# Substitutions in an antibody Fv against a phage head-tail connector protein

The target is a phage gp6-like head-tail connector protein from Fructilactobacillus fructivorans.

Target sequence: MPELNDFKDTIKVLGNDEDSLLQGYLNVAEANVQNAVGSNVPGFFERDEIRDAYNICVYSLAGAFYTYRIALSDTPTYDVSFTYKSLIGFMRSKYDVLESEQNEDDDNG

Starting Fv, numbered sequentially along each chain: VH: QVQLQESGAEVMKPGASVKISCKATGYSFLFDFYEWVKQRPGHGLEWIGEIDTLIGSTYYNEKFKGKATFTADTSSNTAYMQLSSLTSEDSAVYYCARDWPLSQYWGQGTTLTVSS VL: DIELTQSPATLSVTPGDSVSLSCRASQSVEYNIHWYQQKSHESPRLLIKYRKLRASGIPSRFSGSGSGTDFTLSINSVETEDFGMYFCQQWDGFVSTFGGGTKLEIK

This is the structural model for those sequences.
């Protein structure tokens, strides 16, 4: 699961002065990623095949928040958006299959 | 469930610009990808591009670079597409769509007519 | 960019017939093919997601199959409300593309 120290390593931030801010970005990023993928499959983001993609996705999005929090960057956001979108797409494809199987079992009784 | 309401039909002169809006209502997360799609009579669906309203990133089909510009106002849950330098080729129905990577939610379409 | 080629362009059938609509991708999209229906004067409607998963509320007469580059939408026993346009779509992480569509019309 996403952790502050791993996030700090990902974006190469040293020290603890910004810990509350960075934790806030992680919390918002988690909420956004989970909303984009879905919430009706219990334990989905803790699955072995999903967990690493989820963590990287959250760190990529939270890193974008950190980079652009004060002023717009002249640097294109292309690579961050591509990573974040690609991982949401991967997770969503797995999520939709599992959710469909769950619903079909209920419908078939 | 999300509902997408587009702005009303427009009749414009060549050379003008138009801004089409797409307002999301119902329960929805504020941040998503809005897809824009063009449909001319006798032509299929053409993907124009998208805006990621979380970080403001835009992606355009090369055919529409310089023609279309995307913006969004997250406080009103509304995405916008501006079309510039209108010609008769821009006469079409324009759709917005949401729930990436699929397009599950579609607006009702905005008919744009460009005539002299 | 990935091209999607749909065939046939027009398919004329009688209600009750079973039909198959083809979508071919210029390169592998694995199972990231989605199918939409569009009736006259309406917005597109998602039918099939990820090659084979029916969207909510879609009748069981609609099914999808295929993999890699060749995909099929099947309609078992066409009903009168099924006439209209059918589009396939893919997204490659950046760019979305649609097929040219197949018109399903009454014979």
């Amino acid at each position: 699961m996403p952790e502050l120290n791993d996030f700090k390593d990902t974006i190469k931030v040293l020290g603890n002065d910004e810990d509350s801010l960075l934790q806030g970005y992680l919390n918002v990023a988690e909420a956004n990623v989970q909303n984009a993928v879905g919430s009706n499959v219990p334990g989905f983001f803790e699955r072995d095949e999903i967990r690493d993609a989820y963590n990287i996705c959250v760190y990529s999005l939270a890193g974008a928040f950190y980079t652009y929090r004060i002023a717009l960057s002249d640097t294109p956001t292309y690579d961050v958006s591509f990573t974040y979108k690609s991982l949401i797409g991967f997770m969503r494809s797995k999520y939709d299959v599992l959710e469909s199987e769950q619903n079909e079992d209920d419908d078939n009784g | 469930q999300v509902q997408l309401q587009e702005s009303g039909a427009e009749v414009m002169k060549p050379g003008a610009s138009v801004k089409i809006s797409c307002k999301a209502t119902g329960y929805s997360f504020l941040f998503d990808f809005y897809e824009w799609v063009k449909q001319r009579p006798g032509h299929g669906l053409e993907w124009i591009g998208e805006i990621d309203t979380l970080i403001g990133s835009t992606y355009y089909n090369e055919k529409f670079k310089g023609k279309a510009t995307f913006t969004a106002d997250t406080s009103s849950n509304t995405a916008y597409m501006q079309l510039s330098s209108l010609t008769s080729e821009d006469s079409a129905v324009y759709y917005c769509a949401r729930d990436w990577p699929l397009s599950q939610y579609w607006g009702q379409g905005t008919t744009l007519t460009v005539s002299s | 960019d990935i091209e999607l080629t749909q065939s046939p362009a027009t398919l004329s059938v009688t209600p009750g017939d079973s039909v198959s609509l083809s979508c071919r991708a210029s390169q592998s999209v694995e199972y990231n093919i989605h199918w939409y229906q569009q009736k006259s004067h309406e917005s597109p409607r998602l039918l099939i997601k990820y090659r084979k998963l029916r969207a909510s509320g879609i009748p069981s007469r609609f099914s999808g199959s295929g993999s890699g580059t060749d995909f099929t939408l099947s309609i078992n026993s066409v009903e009168t409300e099924d006439f209209g346009m059918y589009f396939c779509q893919q997204w490659d992480g950046f760019v979305s593309t649609f097929g040219g569509g197949t018109k399903l019309e009454i014979k």

All structures and binding outcomes here are computer predictions, not measurements.

## Design 1

Heavy Ile55 to Phe replaced a CDR-H2 residue that lay against target Ser81. Predicted affinity was higher than for the starting Fv, making this the current lead.

The binder shifted, and the new ring met target Ala64, Phe65, Tyr68 and Val80, while heavy Leu30 also reached target Phe65. This hydrophobic, partly aromatic patch probably suited a broad ring better than a short branched chain.

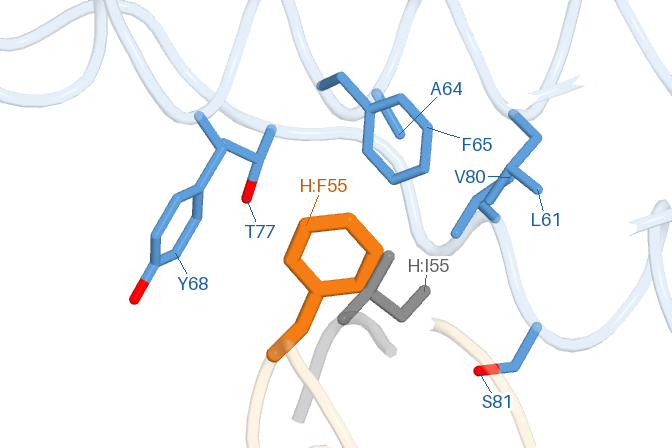
Heavy Ile55 to Phe near target Ala64, Phe65, Tyr68 and Val80, with the old side chain gray, the new one orange and target residues blue. Dashes in these pictures mark polar contacts in a single prediction; the description keeps to bonds found in a majority of the models.

## Design 2

Three substitutions came together: heavy Phe29 to Asn, Phe33 to Lys and Leu54 to Trp. Heavy Phe29 had touched target Asn32, Asn35 and Ala36; heavy Phe33, target Ser81, Tyr84 and Lys85; and heavy Leu54, target Phe65. The design ranked far worse and was dropped.

No reliable binding arrangement emerged. Putting a lysine beside target Lys85 may have traded packing for charge repulsion, but no substitution could be singled out.

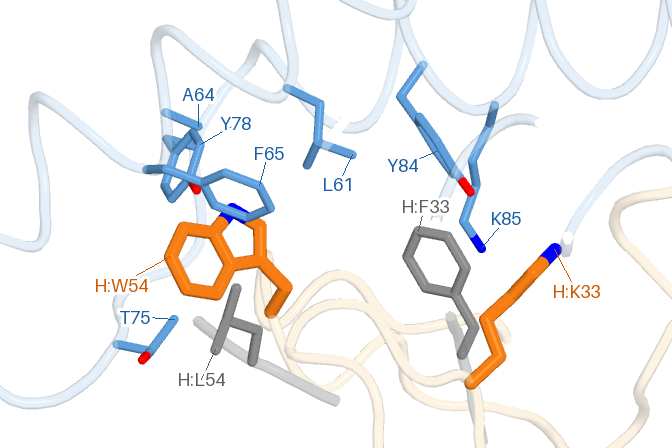
Heavy Phe33 to Lys and Leu54 to Trp, with target Leu61, Phe65, Tyr84 and Lys85.

## Design 3

Heavy Phe29 to Leu, heavy Phe55 to Leu and light Leu53 to Phe were combined. The heavy residues had rested on the target's Asn32 and Phe65 patches, respectively, and the light residue on target Asp96 and Val97. Together they were predicted to weaken binding, so the lead stood.

In a shifted pose, heavy Leu29 only grazed target Asn35, heavy Leu55 lost target Tyr68 while gaining Leu61 and Tyr84, and light Phe53 reached toward target Glu104. Lost aromatic packing on the heavy side may have outweighed the new contacts.

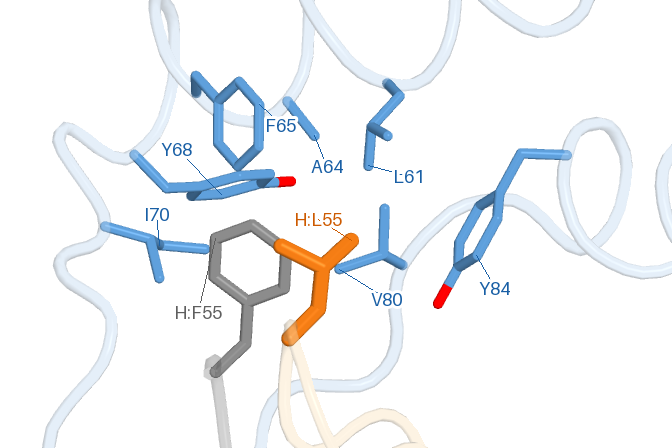
Heavy Phe55 to Leu among target Leu61, Ala64, Phe65, Tyr68 and Tyr84.

## Design 4

Heavy Trp100 to Asp changed a CDR-H3 residue nestled against target Lys85 and Ile88. Predicted affinity was far lower, and the substitution was discarded.

The complex could no longer be modelled with confidence. Aspartate could in principle pair with lysine, but the site probably needed a large ring to cover the isoleucine and the lysine's hydrocarbon stem.

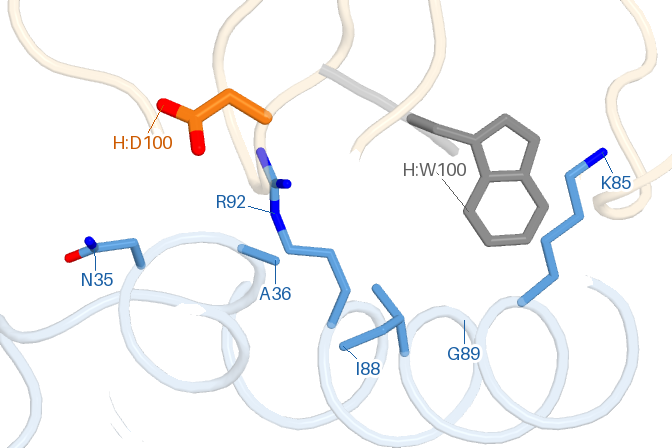
Heavy Trp100 to Asp, overlaid on the lead's pose, with target Lys85, Ile88, Gly89 and Arg92.

## Design 5

Heavy Leu54 to Tyr altered the CDR-H2 residue touching target Phe65. It was expected to enhance affinity, and the design became the current lead.

Tyrosine kept that contact and added target Tyr68. Its longer, flat side chain likely spanned the target's aromatic pair more fully than leucine had.

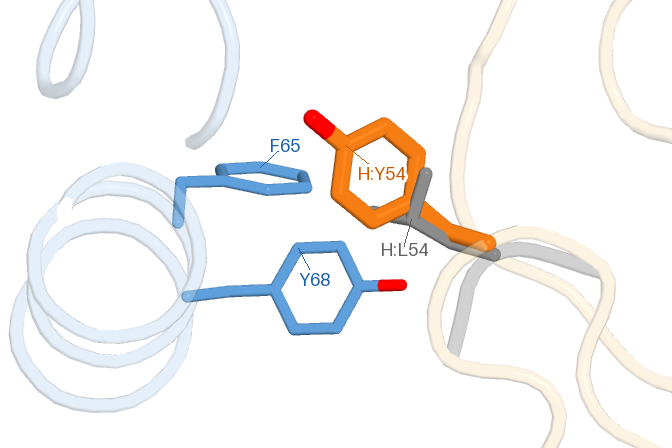
Heavy Leu54 to Tyr beside target Phe65 and Tyr68.

## Design 6

This design combined heavy Phe29 to Asn with light Tyr31 to Asn and light Ser96 to Tyr. Heavy Phe29 had leaned on target Asn32 and Asn35, light Tyr31 had touched target Ser93, and light Ser96 had no lasting contact. It ranked better, and all three substitutions entered the current lead.

Heavy Asn29 hydrogen-bonded to target Asn35 and the backbone of target Asn32, while neither new light residue held onto the target. An amide suits such polar surroundings and was a plausible source of the gain, though it was not tested alone. Its presence here also suggested that it had not by itself undone design 2.

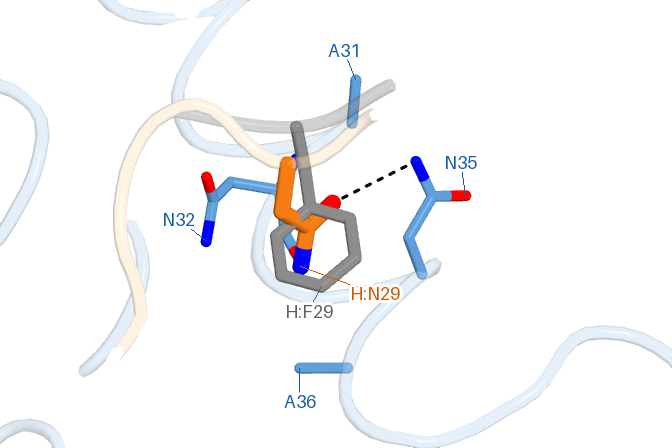
Heavy Phe29 to Asn near target Ala31, Asn32, Asn35 and Ala36.

## Design 7

Heavy Tyr54 to Asp replaced the ring lying across target Phe65 and Tyr68. This was expected to hurt binding and was not kept.

Aspartate merely brushed target Phe65 and Arg69, and heavy Asn29 lost its hydrogen bonds. A short, charged side chain was probably a poor partner for the aromatic surface, even with an arginine nearby.

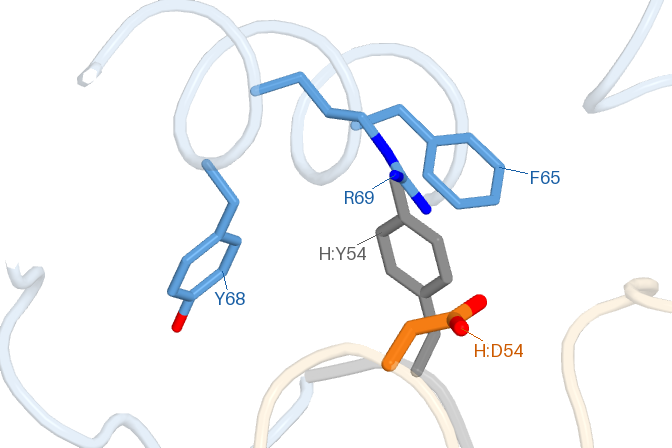
Heavy Tyr54 to Asp with target Phe65, Tyr68 and Arg69.

## Design 8

Heavy Pro101 to Phe enlarged a CDR-H3 residue resting on target Arg92. Predicted affinity was about the same, and the lead kept proline.

The ring touched target Gly89 as well as Arg92, and light Tyr96 gained a hydrogen bond to target Lys85. There was apparently room for bulk here, but little reward for it.

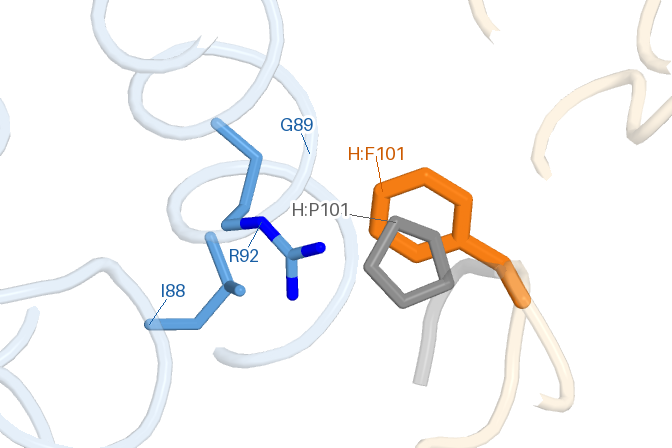
Heavy Pro101 to Phe near target Ile88, Gly89 and Arg92.

## Design 9

Light Gly93 to Ser added a small side chain in CDR-L3, where glycine had only skimmed target Lys85. The design ranked level with the current lead and was set aside.

Serine met target Phe82 and hydrogen-bonded to target Ser86 and, through a backbone interaction, Lys85. Such bonds may simply have replaced equally good ones to water.

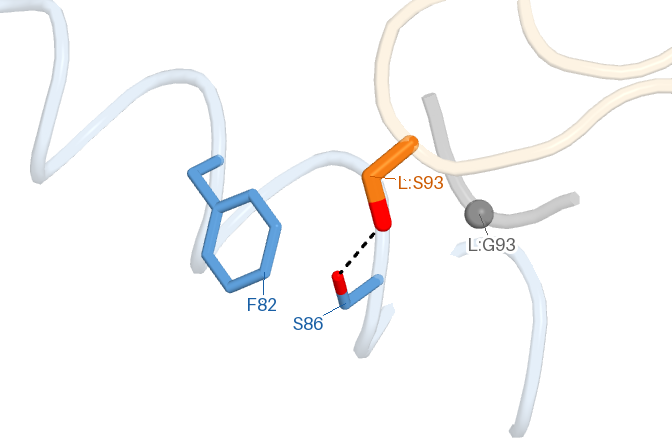
Light Gly93 to Ser beside target Phe82 and Ser86.

## Design 10

Light Arg54 to Asp reversed the charge of a CDR-L2 residue with no persistent target contact. Binding was predicted to be essentially unchanged, so arginine stayed.

Aspartate found no partner either. The position was probably too far from the interface for its charge to matter.

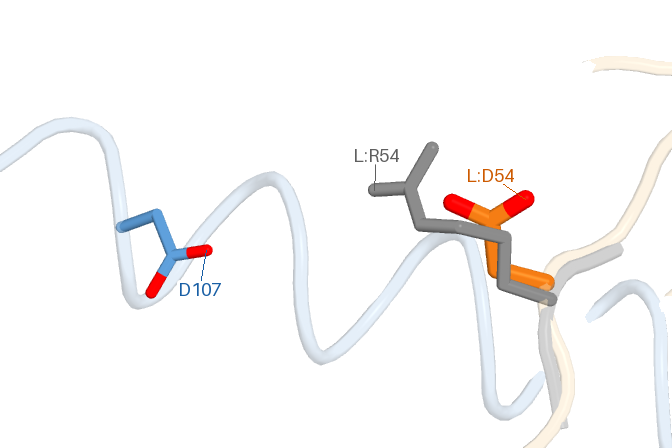
Light Arg54 to Asp with target Asp107.

## Design 11

Light Gly93 to Arg put a long, positive side chain in place of the glycine at the fringe of target Lys85. It was expected neither to help nor to hurt, and was not adopted.

Arginine made only glancing contact with that lysine. With serine also neutral, this position seemed tolerant of very different side chains.

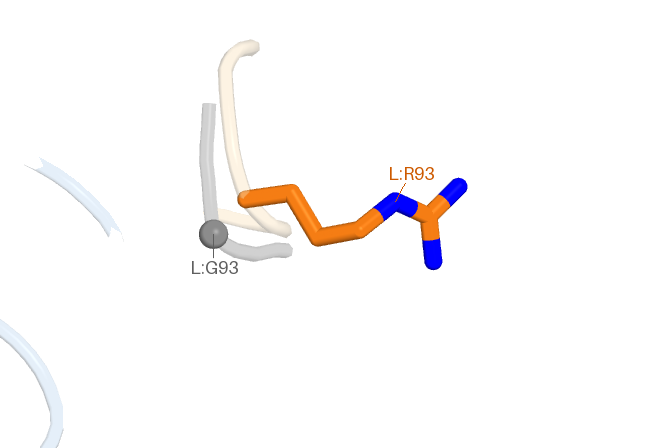
Light Gly93 to Arg, with no target residue close enough to be drawn.

## Design 12

Light Phe94 to Gln removed a CDR-L3 ring that touched target Ser81, Phe82 and Lys85. Predicted affinity hardly moved, leaving the lead as it was.

Glutamine retained only target Phe82. The ring's other contacts apparently contributed little.

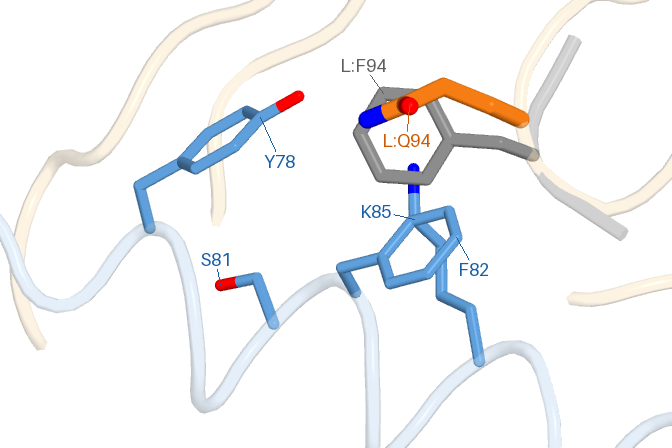
Light Phe94 to Gln near target Tyr78, Ser81, Phe82 and Lys85.

## Design 13

Heavy Ser28 to Trp, heavy Phe55 to Tyr and light Lys49 to Ile were made together. Heavy Ser28 had grazed target Asn35, heavy Phe55 had sat against target Ala64, Phe65 and Tyr68, and light Lys49, a framework residue, had formed a salt bridge with target Asp96. The combination was expected to reduce affinity sharply and was rejected.

It yielded no dependable model of the complex. A lost salt bridge, a hydroxyl forced into a hydrophobic patch or crowding by tryptophan could each have contributed.

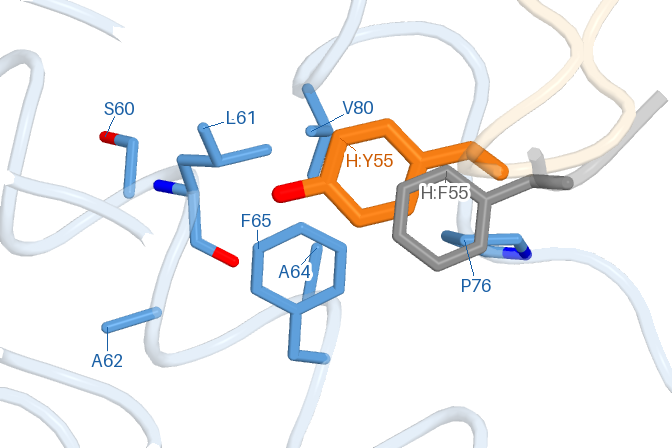
Heavy Phe55 to Tyr, overlaid on the lead's pose, with target Leu61, Ala64, Phe65 and Val80.

## Design 14

Heavy Phe31 to Ser was joined by heavy Pro101 to Phe and light Tyr50 to Phe. Heavy Phe31 had contacted target Leu61 and Tyr84, with a backbone hydrogen bond to target Asn32. Heavy Pro101 had touched target Arg92, and light Tyr50 had covered target Arg92, Ser93 and Asp96. The design ranked much worse, and the lead was retained.

Heavy Ser31 scarcely reached the target, and heavy Phe33 lost target Tyr84. A new salt bridge from heavy Glu35 to target Lys85 did not compensate. Because heavy Phe101 had been neutral alone and light Phe50 kept its contacts, losing the ring at heavy 31 was the likeliest cause, though an unproven one.

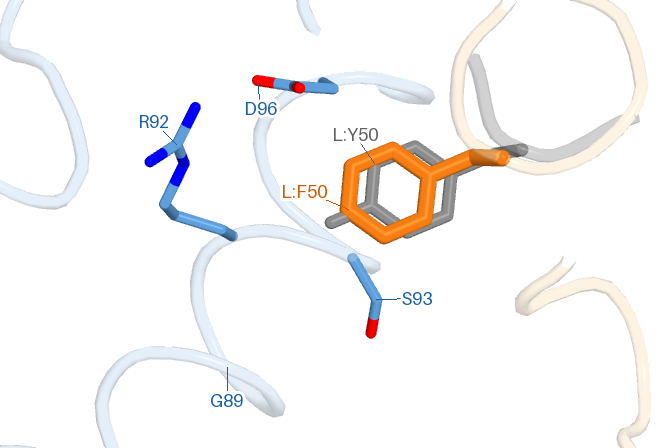
Light Tyr50 to Phe beside target Gly89, Arg92, Ser93 and Asp96.

## Design 15

Heavy Tyr54 to Phe took the hydroxyl off the ring facing target Phe65 and Tyr68. Predicted affinity was comparable, and tyrosine remained.

Phenylalanine touched the same pair, suggesting that the ring, rather than the hydroxyl, accounted for the gain in design 5.

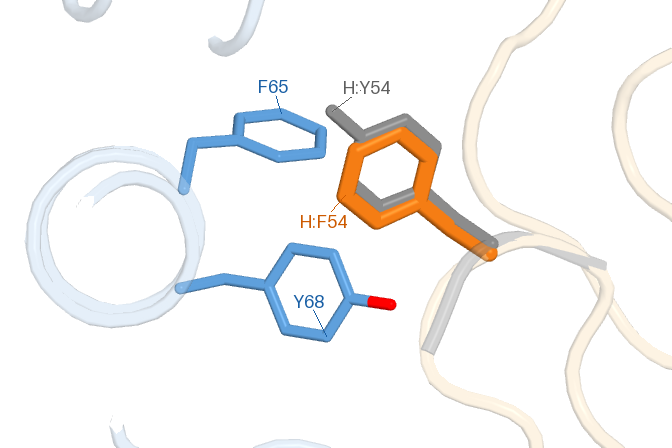
Heavy Tyr54 to Phe against target Phe65 and Tyr68.

## Design 16

Heavy Tyr54 to Glu, light Tyr50 to Arg and light Phe94 to Asn were introduced at once. The old rings had rested, respectively, on target Phe65 and Tyr68; Arg92, Ser93 and Asp96; and Ser81, Phe82 and Lys85. The set was predicted to weaken binding and was not carried forward.

Heavy Glu54 barely reached target Phe65, light Arg50 lost target Arg92, and light Asn94 made no stable contact. The acid at heavy 54 echoed design 7 and probably contributed, although the effects could not be separated.

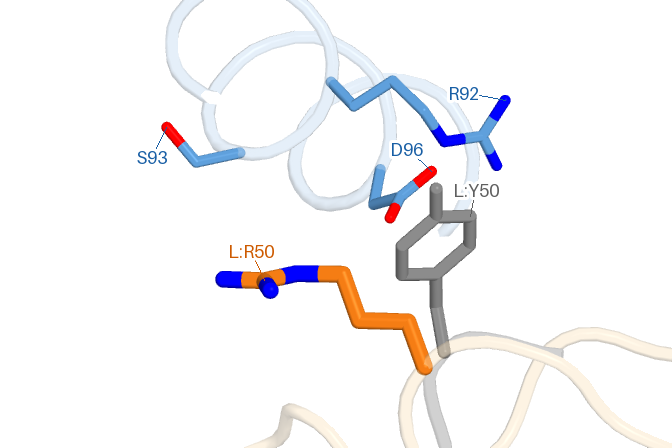
Light Tyr50 to Arg, with the previous binder overlaid on the new pose, near target Arg92, Ser93 and Asp96.

## The final design

Design 6 was the best overall, with a confidently modelled interface and far higher predicted affinity than the start. It carried heavy Phe29 to Asn, Leu54 to Tyr and Ile55 to Phe, plus light Tyr31 to Asn and Ser96 to Tyr.

Final sequence: VH: QVQLQESGAEVMKPGASVKISCKATGYSNLFDFYEWVKQRPGHGLEWIGEIDTYFGSTYYNEKFKGKATFTADTSSNTAYMQLSSLTSEDSAVYYCARDWPLSQYWGQGTTLTVSS VL: DIELTQSPATLSVTPGDSVSLSCRASQSVENNIHWYQQKSHESPRLLIKYRKLRASGIPSRFSGSGSGTDFTLSINSVETEDFGMYFCQQWDGFVYTFGGGTKLEIK

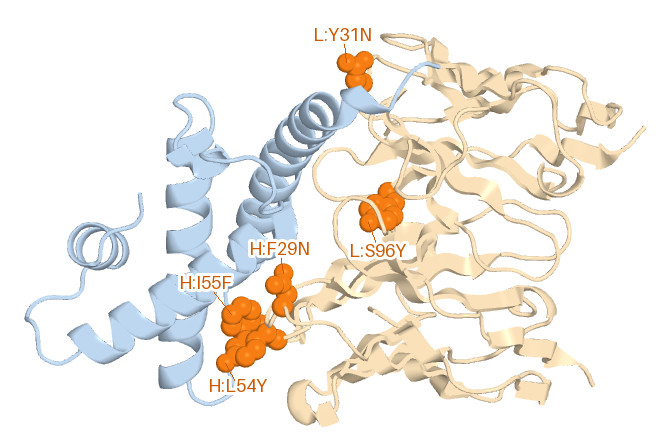
The final complex, with the target pale blue, the binder pale orange and side chains that differ from the start as orange spheres.

## What this target wants

The predictions favored aromatic rings on the target's hydrophobic helical surfaces: Tyr or Phe at heavy 54 and Phe at heavy 55 against target Phe65 and Tyr68, and Trp at heavy 100 against target Lys85 and Ile88. Evidence from combined substitutions also supported keeping heavy Phe31 and Phe33 near target Tyr84, and placing Asn at heavy 29 beside target Asn32 and Asn35.

The best model retained salt bridges from heavy Glu50 to target Lys85, heavy Asp99 to target Arg92, and light Lys49 to target Asp96, though none was tested alone. Single substitutions at heavy 101 and light 54, 93 and 94 made little predicted difference, even when they added contacts. Above all, the predictions favored keeping the heavy chain's interface rings and avoiding small or charged replacements, especially acids at heavy 54 and 100.